Tuning a minibinder against a transcobalamin-like domain protein

The target was a transcobalamin-like C-terminal domain-containing protein from Eremococcus coleocola, and the sequence used may represent one domain of it. Its binding site combined strands and loops, with aromatic side chains lying among polar and charged ones.

Target sequence: MKNNLYKFSLLSLSLIFLFACSPKLNNSVSETGQHETAVIEIKVQGEDQKESNKEVQFDPGMDLLSVMHDNYTIQAKEGLVEGIDGLMANQGQNKGRYWKLIINDQMSQKGAKEIIVKDNDRIVWDLTDDWDF

The starting binder, 84 residues long: MKVVKAEVRVSDDYSLRFNFAQDDDGTIRAKLLRIGENSISPFNLSESSTNPNIQAIMQKAKEAIGDPEKLAEVAKELLEELEK

Co-folded model of the target and the binder:
């Protein structure tokens, strides 16, 4: 049924998008029959970037940096996240802002590479200049 | 809660922003932000750090909470340990 020829073309584009996500599907984590979920929220100065918020799946024992690489375009230096989907810390209009990592309402004391993600974690990245307790 | 916040220029390469908070029970927490020309690095620290050197330096912050100059030196010492 071709109600819209352009919808059929958009469906083909969706297949390309799904094919681009194949590395996630080719991640053999599904072969164990076990995986966990978390919610990732992206903010700029406390404002939700709703299109970047995701519920993600991962194998038990995966670190947060790996989970972020699986779901976002990440720029990192020595394990420190510097950019998420082109939003770069301390550059341009974001001069003086850093990526604040909040896990289950608590600011992390560890970098993303050192954090093992747990089932039902709520993970917030906020590109902010806020430094208060 | 008592809060001491400041920013100091450490070298030509970076500034260090710090925030020390002492809760009513005497527990101290610290947030550091290393601000370089091309990088910015956050650190969130508590007395219960698994690094015994960080634990010891945090106790110095407790003793220095009324002296911003001493707290600036504690913050620099914390950063030096964190960058090892």
């Amino acid at each position: 049924m071709k109600n819209n020829l352009y919808k059929f073309s958009l469906l083909s584009l969706s297949l390309i998008f799904l094919f681009a996500c194949s590395p996630k599907l080719n991640n053999s984590v599904s072969e164990t029959g076990q995986h966990e979920t978390a919610v990732i929220e992206i903010k700029v100065q406390g404002e939700d970037q709703k299109e970047s918020n995701k519920e993600v799946q991962f194998d038990p024992g995966m670190d947060l940096l790996s989970v972020m690489h699986d779901n976002y375009t990440i720029q990192a230096k020595e394990g420190l996240v510097e950019g998420i989907d082109g939003l770069m810390a301390n550059q341009g209009q974001n001069k003086g802002r850093y990526w604040k990592l909040i896990i289950n309402d608590q600011m992390s004391q560890k970098g993303a590479k050192e954090i093992i993600v747990k089932d039902n974690d709520r993970i917030v990245w906020d590109l902010t200049d806020d430094w208060d307790f | 809660m008592k809060v001491v916040k400041a920013e100091v220029r450490v070298s030509d390469d970076y500034s260090l922003r710090f925030n020390f908070a002492q809760d009513d029970d005497g527990t101290i927490r610290a947030k550091l932000l290393r601000i370089g020309e091309n990088s910015i690095s956050p650190f969130n620290l508590s007395e219960s750090s698994t690094n015994p050197n960080i634990q010891a330096i945090m106790q110095k912050a407790k003793e220095a909470i009324g002296d911003p100059e001493k707290l600036a030196e504690v913050a620099k010492e914390l950063l030096e340990e964190l960058e090892k």

All structures and binding effects described here were computed, and none was measured. Each variant was built from the best design so far, called the reference, and compared with it. Substitutions always belonged to the binder, and their partners across the interface are marked as target residues.

The first variant made L45M in strand 4, where the leucine only grazed target Q109. In the prediction, L45M seemed to diminish affinity greatly. No reliable bound arrangement emerged, and such a slight original contact did not explain the loss.

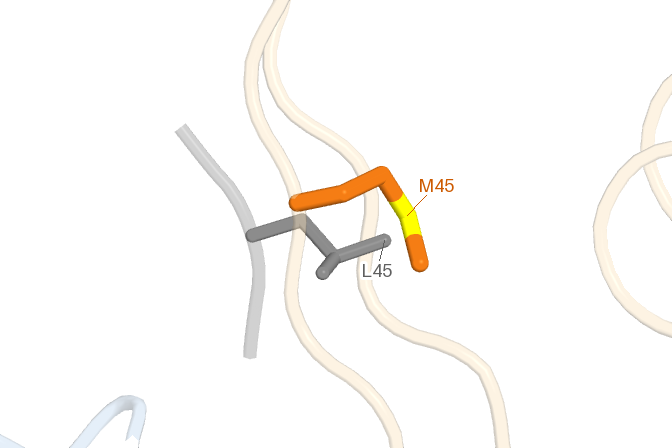
L45M is shown with the old side chain gray and the new one orange; target residues, blue in close-ups, are too distant to appear. These views use one predicted model apiece and draw its polar contacts as dashes; the text follows the consensus of the predictions, so the two can differ.

Next came R29F+E37M+L45A. R29 in strand 3 had rested against target F133, while loop residue E37 and L45 brushed target N90 and Q109, respectively. The predicted consequence was much poorer binding. The binder sat differently, with F29 against target K110 and E114, and neither M37 nor A45 in steady contact. No single substitution could be blamed.

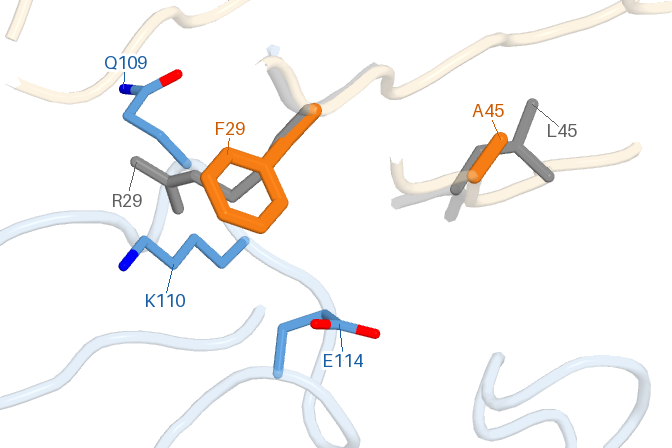
R29F and L45A are shown with target Q109, K110 and E114, the old binder overlaid on the new pose.

In A30Q+S41Q+N44Q, the best-connected original residue was N44 in strand 4, which hydrogen-bonded to the backbone of target M107 and S108 and lay against target M107 and Q109. A30 and S41 only skimmed target F133 and L80, respectively. Introducing the set lowered predicted binding sharply. No dependable complex remained from which to read a cause.

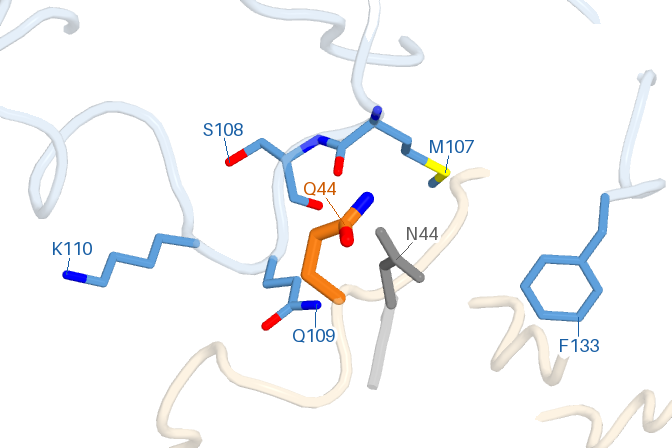
N44Q is overlaid on the earlier pose beside target M107, S108, Q109 and F133.

K31M changed a strand 3 lysine that lay against target M107, W131 and F133, hydrogen-bonded with target W131 and D132, and sat near the positive target K100. Under K31M, predicted binding was better, and this became the reference. Methionine gave up the hydrogen bonds but kept the packing and added target Y98. An uncharged, flexible chain probably suited these aromatic surroundings while removing the repulsion between lysines.

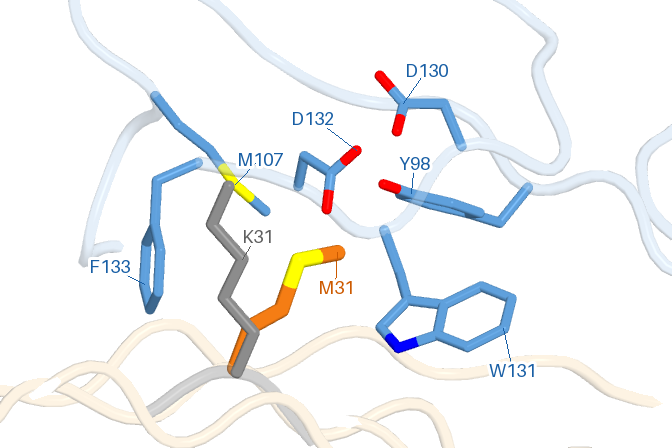
K31M is shown among target Y98, M107, W131, D132 and F133.

K5L+L33S+P42K altered K5 in strand 1, which touched target W131 and formed a salt bridge with target D132, along with L33 and P42, which met target Y98 from strands 3 and 4. In terms of modelled binding, this was a large step backward. The binder could not be placed reliably, perhaps because it had lost both a charge pair and nonpolar cover for the tyrosine.

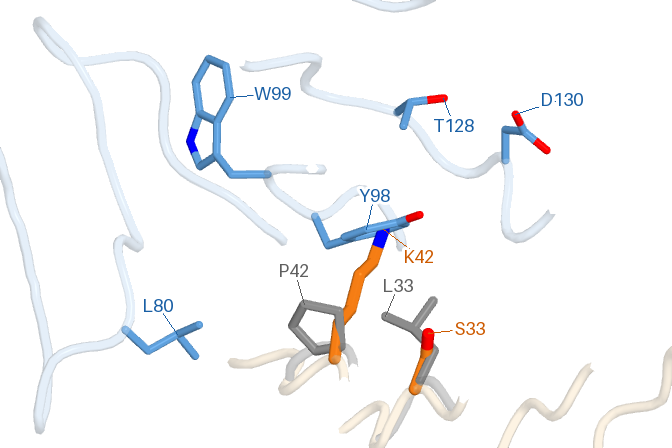
P42K and L33S are overlaid on the earlier pose near target L80, Y98 and W99.

N44Y replaced the asparagine that bonded to the backbone of target M107 and S108 and, in this reference, touched target M107, Q109 and F133. The substitution appeared to reduce computed affinity. Tyrosine lay against target M107, S108 and Q109, without the hydrogen bonds or the contact with target F133. In this setting, its packing may have been too little to repay those losses.

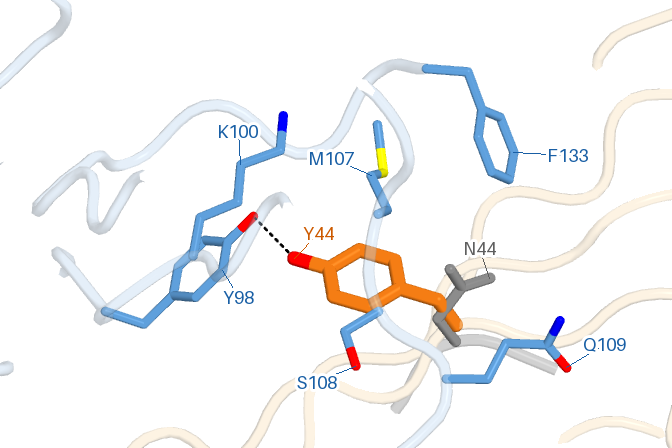
N44Y is shown with target M107, S108, Q109 and F133.

R29Q exchanged the arginine resting on target F133 for a shorter, neutral side chain. The modelled result was that binding worsened greatly. Glutamine still met the same ring, so the contacts offered no explanation.

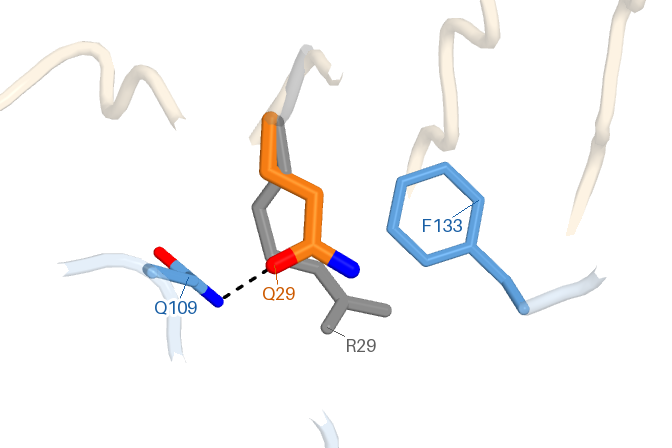
R29Q is shown with target Q109 and F133, the old binder overlaid on the new pose.

N19S+M31F+S46P followed. N19 in strand 2 had hydrogen-bonded to the target W131 backbone and target D132, M31 had occupied the aromatic patch, and S46 had grazed target Q109. Introducing these was predicted to lower binding severely. S19 kept its contact with target F133 but lost the hydrogen bonds, F31 kept methionine's partners, and binder N44 let go of target M107. The missing polar contacts may have mattered, though no substitution was isolated.

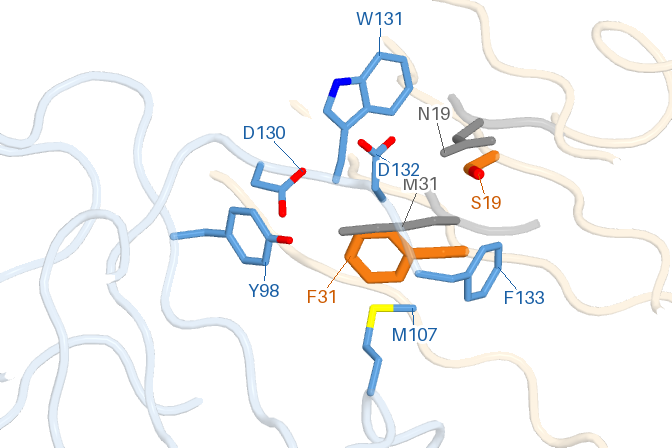
M31F and N19S are shown with target Y98, M107, W131, D132 and F133.

A30K+I35F+N44F changed A30, lightly touching target F133, I35, which had no steady partner, and N44, bonded to the backbone of target M107 and S108. Under this combination, predicted binding was far worse. Without a trustworthy bound structure, the cause stayed unresolved.

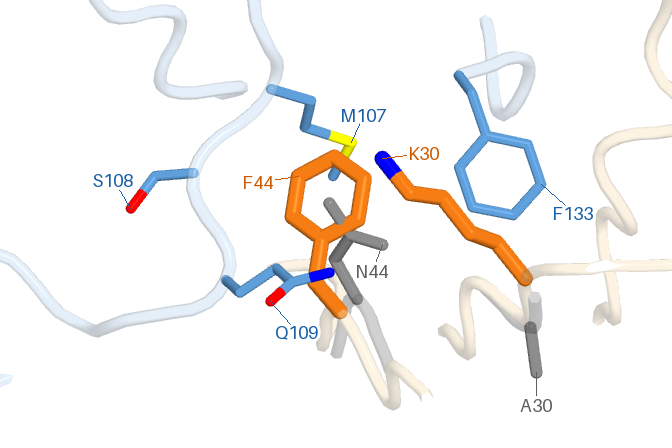
N44F and A30K are overlaid on the earlier pose beside target M107, S108, Q109 and F133.

R17K kept the positive charge of a strand 2 residue lying against target W131. For predicted binding, it was a major setback. Lysine still touched the tryptophan. Arginine's flat end can stack on aromatic rings, but the contacts themselves did not account for the drop.

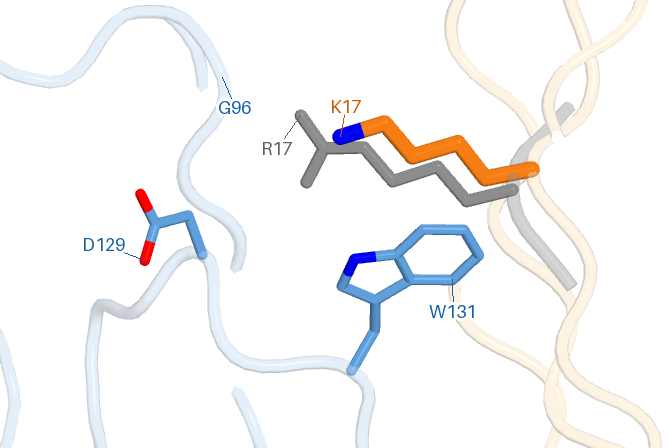
R17K is shown with target G96, D129 and W131.

K5M+I35K+I40E replaced the lysine paired with target D132, the unengaged I35, and I40 in strand 4, which nestled against target N90, G96 and Y98. Together they seemed to weaken modelled affinity drastically, and no credible placement was found. Removing the salt bridge and putting a carboxylate at a packed position were both plausible causes.

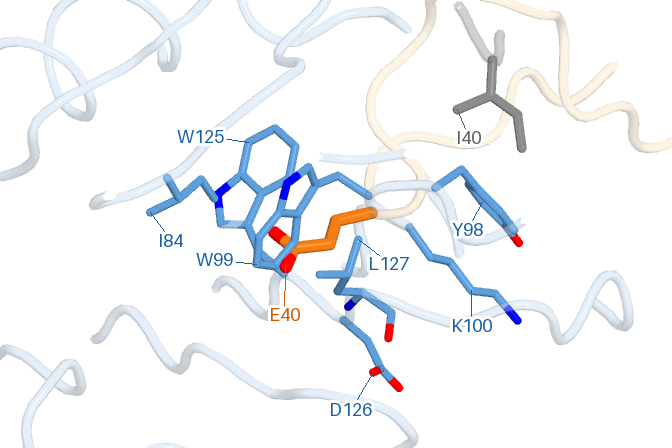
I40E is overlaid on the earlier pose with target residues including Y98, W99 and K100.

D23E+S49N+T50D involved D23 in strand 2 and loop residues S49 and T50, none in steady contact with the target. The predicted effect was improved binding, and the set joined K31M in the reference. Only D50 reached the target, just brushing its K110. Attraction between opposite charges may have helped, although so faint a contact could not establish that.

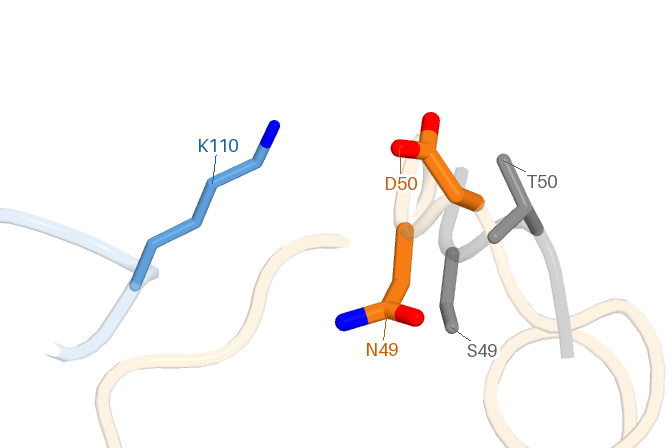
T50D and S49N are shown with target K110.

R29Q+P42G+N44Y changed the arginine on target F133, the proline on target Y98, and the asparagine bonded to the target M107 backbone. Introducing them left predicted binding about the same, and the reference stood. Q29 kept its partner, G42 nearly lost its own, and Y44 met target M107, Q109 and F133. Binder N19, F43 and S46 gained contacts, while S39 lost its bond to target N90. R29Q and N44Y had each been harmful alone, so their effects apparently depended on the surrounding sequence.

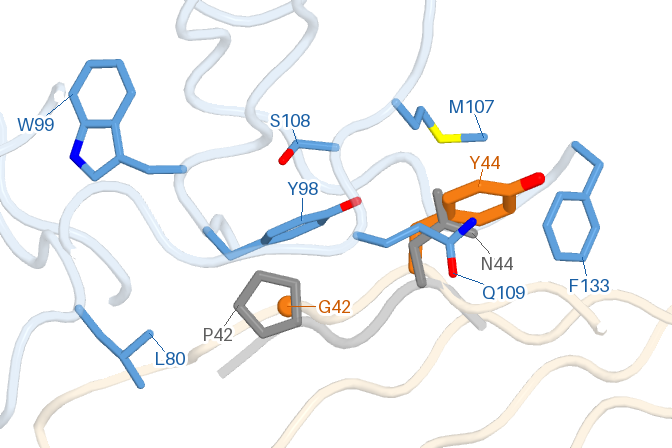
N44Y and P42G are shown with target Y98, M107, Q109 and F133.

R17K+N38D+N44Y revisited R17 on target W131 and N44 on target M107 and Q109, and changed loop residue N38, which skimmed target A89, N90 and Q91. Under these substitutions, computed binding was essentially unaffected, and they were not kept. K17 stayed on the tryptophan and Y44 again reached target F133. New hydrogen bonds from binder S46 and N49 to target Q109 may have offset those lost between the backbone of binder G36, E37 and S39 and target N90.

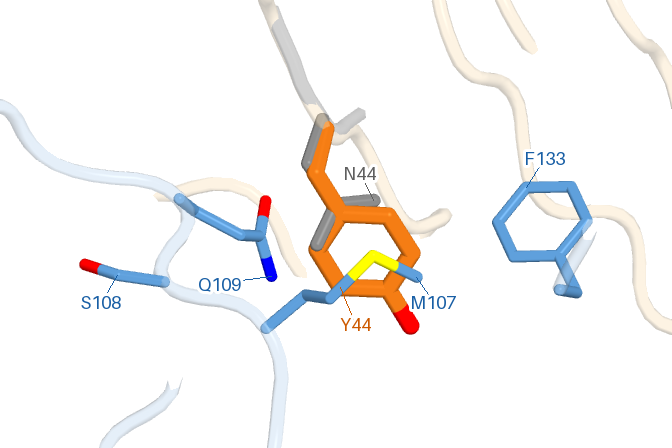
N44Y is shown beside target M107, S108, Q109 and F133.

S41D+N44Y+L45M lay entirely in strand 4, where S41 grazed target L80, N44 bonded to the target M107 backbone, and L45 brushed target Q109. In terms of predicted binding, it was an improvement and became the reference. D41 settled against target L80 despite the nearby negative target E82, Y44 covered target M107, Q109 and F133, and M45 remained marginal. The backbones of binder N38 and S46 gained bonds to target Q91 and Q109, respectively, while E37 lost its bond to target N90. Broader packing with the loop still attached probably helped. Notably, N44Y and L45M had each fared poorly alone in earlier references.

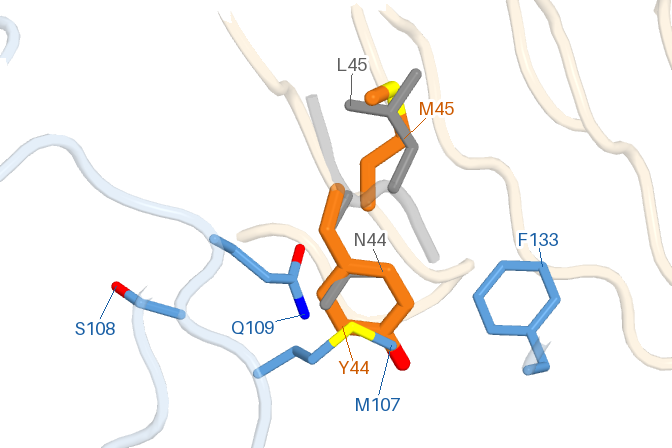
N44Y and L45M are shown with target M107, S108, Q109 and F133.

N38D+P42G+L82W changed N38, now bonded to target Q91, P42 on target Y98, and L82 in helix 2, which had no steady contact. The combination seemed to leave predicted affinity intact and was not adopted. D38 and G42 made only glancing contacts, and binder S39 lost its bond to target N90. W82, however, reached target L80, K110 and G111 and hydrogen-bonded to the target Q109 backbone, possibly compensating.

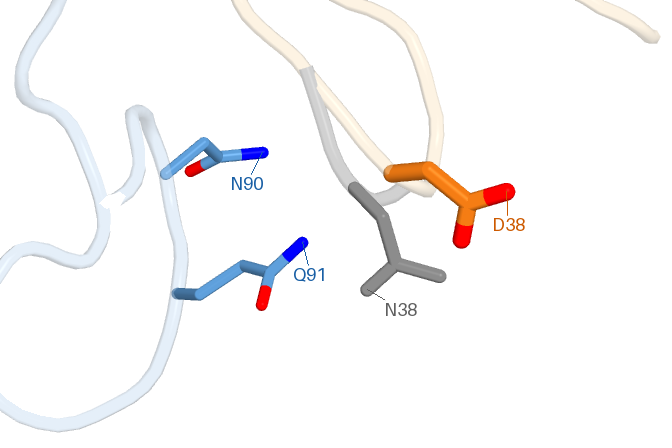
N38D is shown with target N90 and Q91.

G36T+N38D+L82W again replaced N38 at target Q91 and the unengaged L82, along with loop residue G36, whose backbone bonded to target N90. Here the computed consequence was much weaker binding. T36 and D38 merely grazed target N90, W82 found no steady partner, and binder S39 and N49 lost hydrogen bonds. Glycine may have allowed a loop shape that branched threonine could not adopt, though G36T was never tested alone.

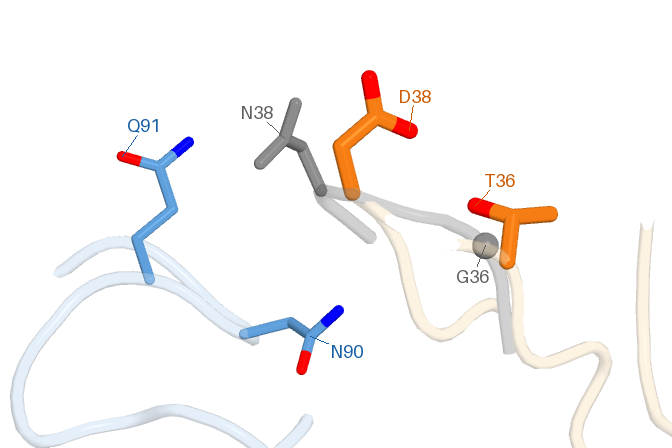
N38D and G36T are shown with target N90 and Q91.

R29Q+N38D+E83L altered R29 on target F133, N38 at target Q91, and E83 in helix 2, which lacked a steady partner. Introducing the set lowered predicted binding steeply. The binder shifted, bringing Q29 to target Q109 and D38 to target K95 and G96. Binder K5 and N19 lost contacts with target W131, and A21 left target F133, suggesting that the new contacts could not replace the original hold on the aromatic loop.

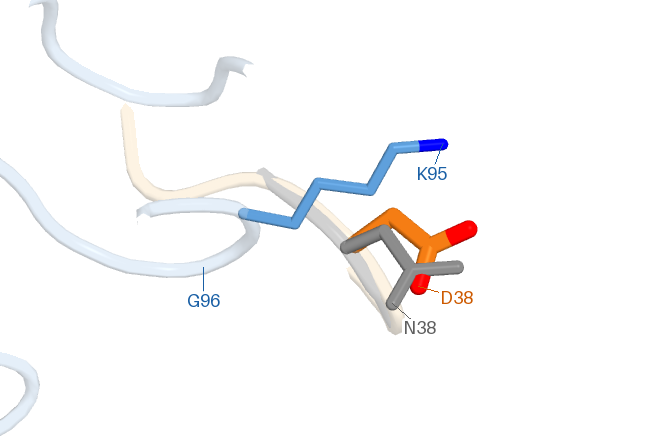
N38D is shown with target K95 and G96, the old binder overlaid on the new pose.

The best design therefore carried D23E+K31M+S41D+N44Y+L45M+S49N+T50D. Its interface was modelled with confidence, and its predicted binding was far better than that of the starting binder.

Final sequence: MKVVKAEVRVSDDYSLRFNFAQEDDGTIRAMLLRIGENSIDPFYMSESNDNPNIQAIMQKAKEAIGDPEKLAEVAKELLEELEK

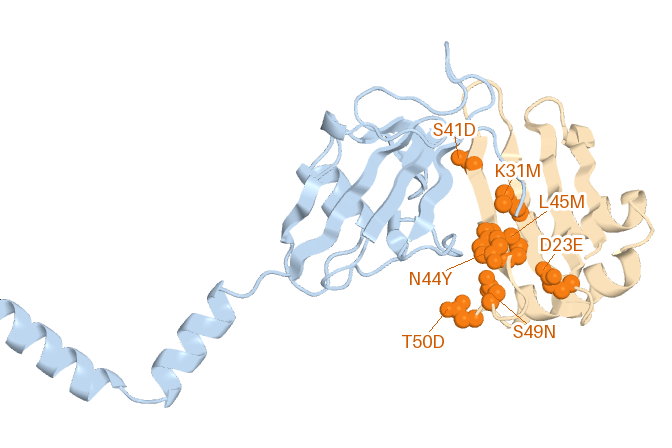
The final complex is shown with the target pale blue, the binder pale orange, and side chains that differ from the start as orange spheres.

Overall, the predictions favored a binder sheet covering target Y98, M107, W131 and F133. The clearest lesson was methionine in place of lysine at binder position 31, accompanied by nonpolar A21, L33, I40 and P42. Around that core, binder K5 supplied a positive charge for target D132 and N19 an amide for the target W131 backbone. Arginine was the safer choice at 17 and 29, although replacements were tolerated in some combinations. Tyrosine at 44 was acceptable in the combinations where it also reached target F133.

At the edges, the favored design kept binder G36, N38 and S39 for backbone bonds to target N90 and Q91, polar S46 and N49 for target Q109, and acidic D50, which ultimately formed a salt bridge with target K110. No variant containing N38D improved on its reference. The predictions argued against combinations that put charge at packed positions 40 or 42, stripped the hydrogen bonds from binder N19, or pulled the sheet away from target W131 and F133.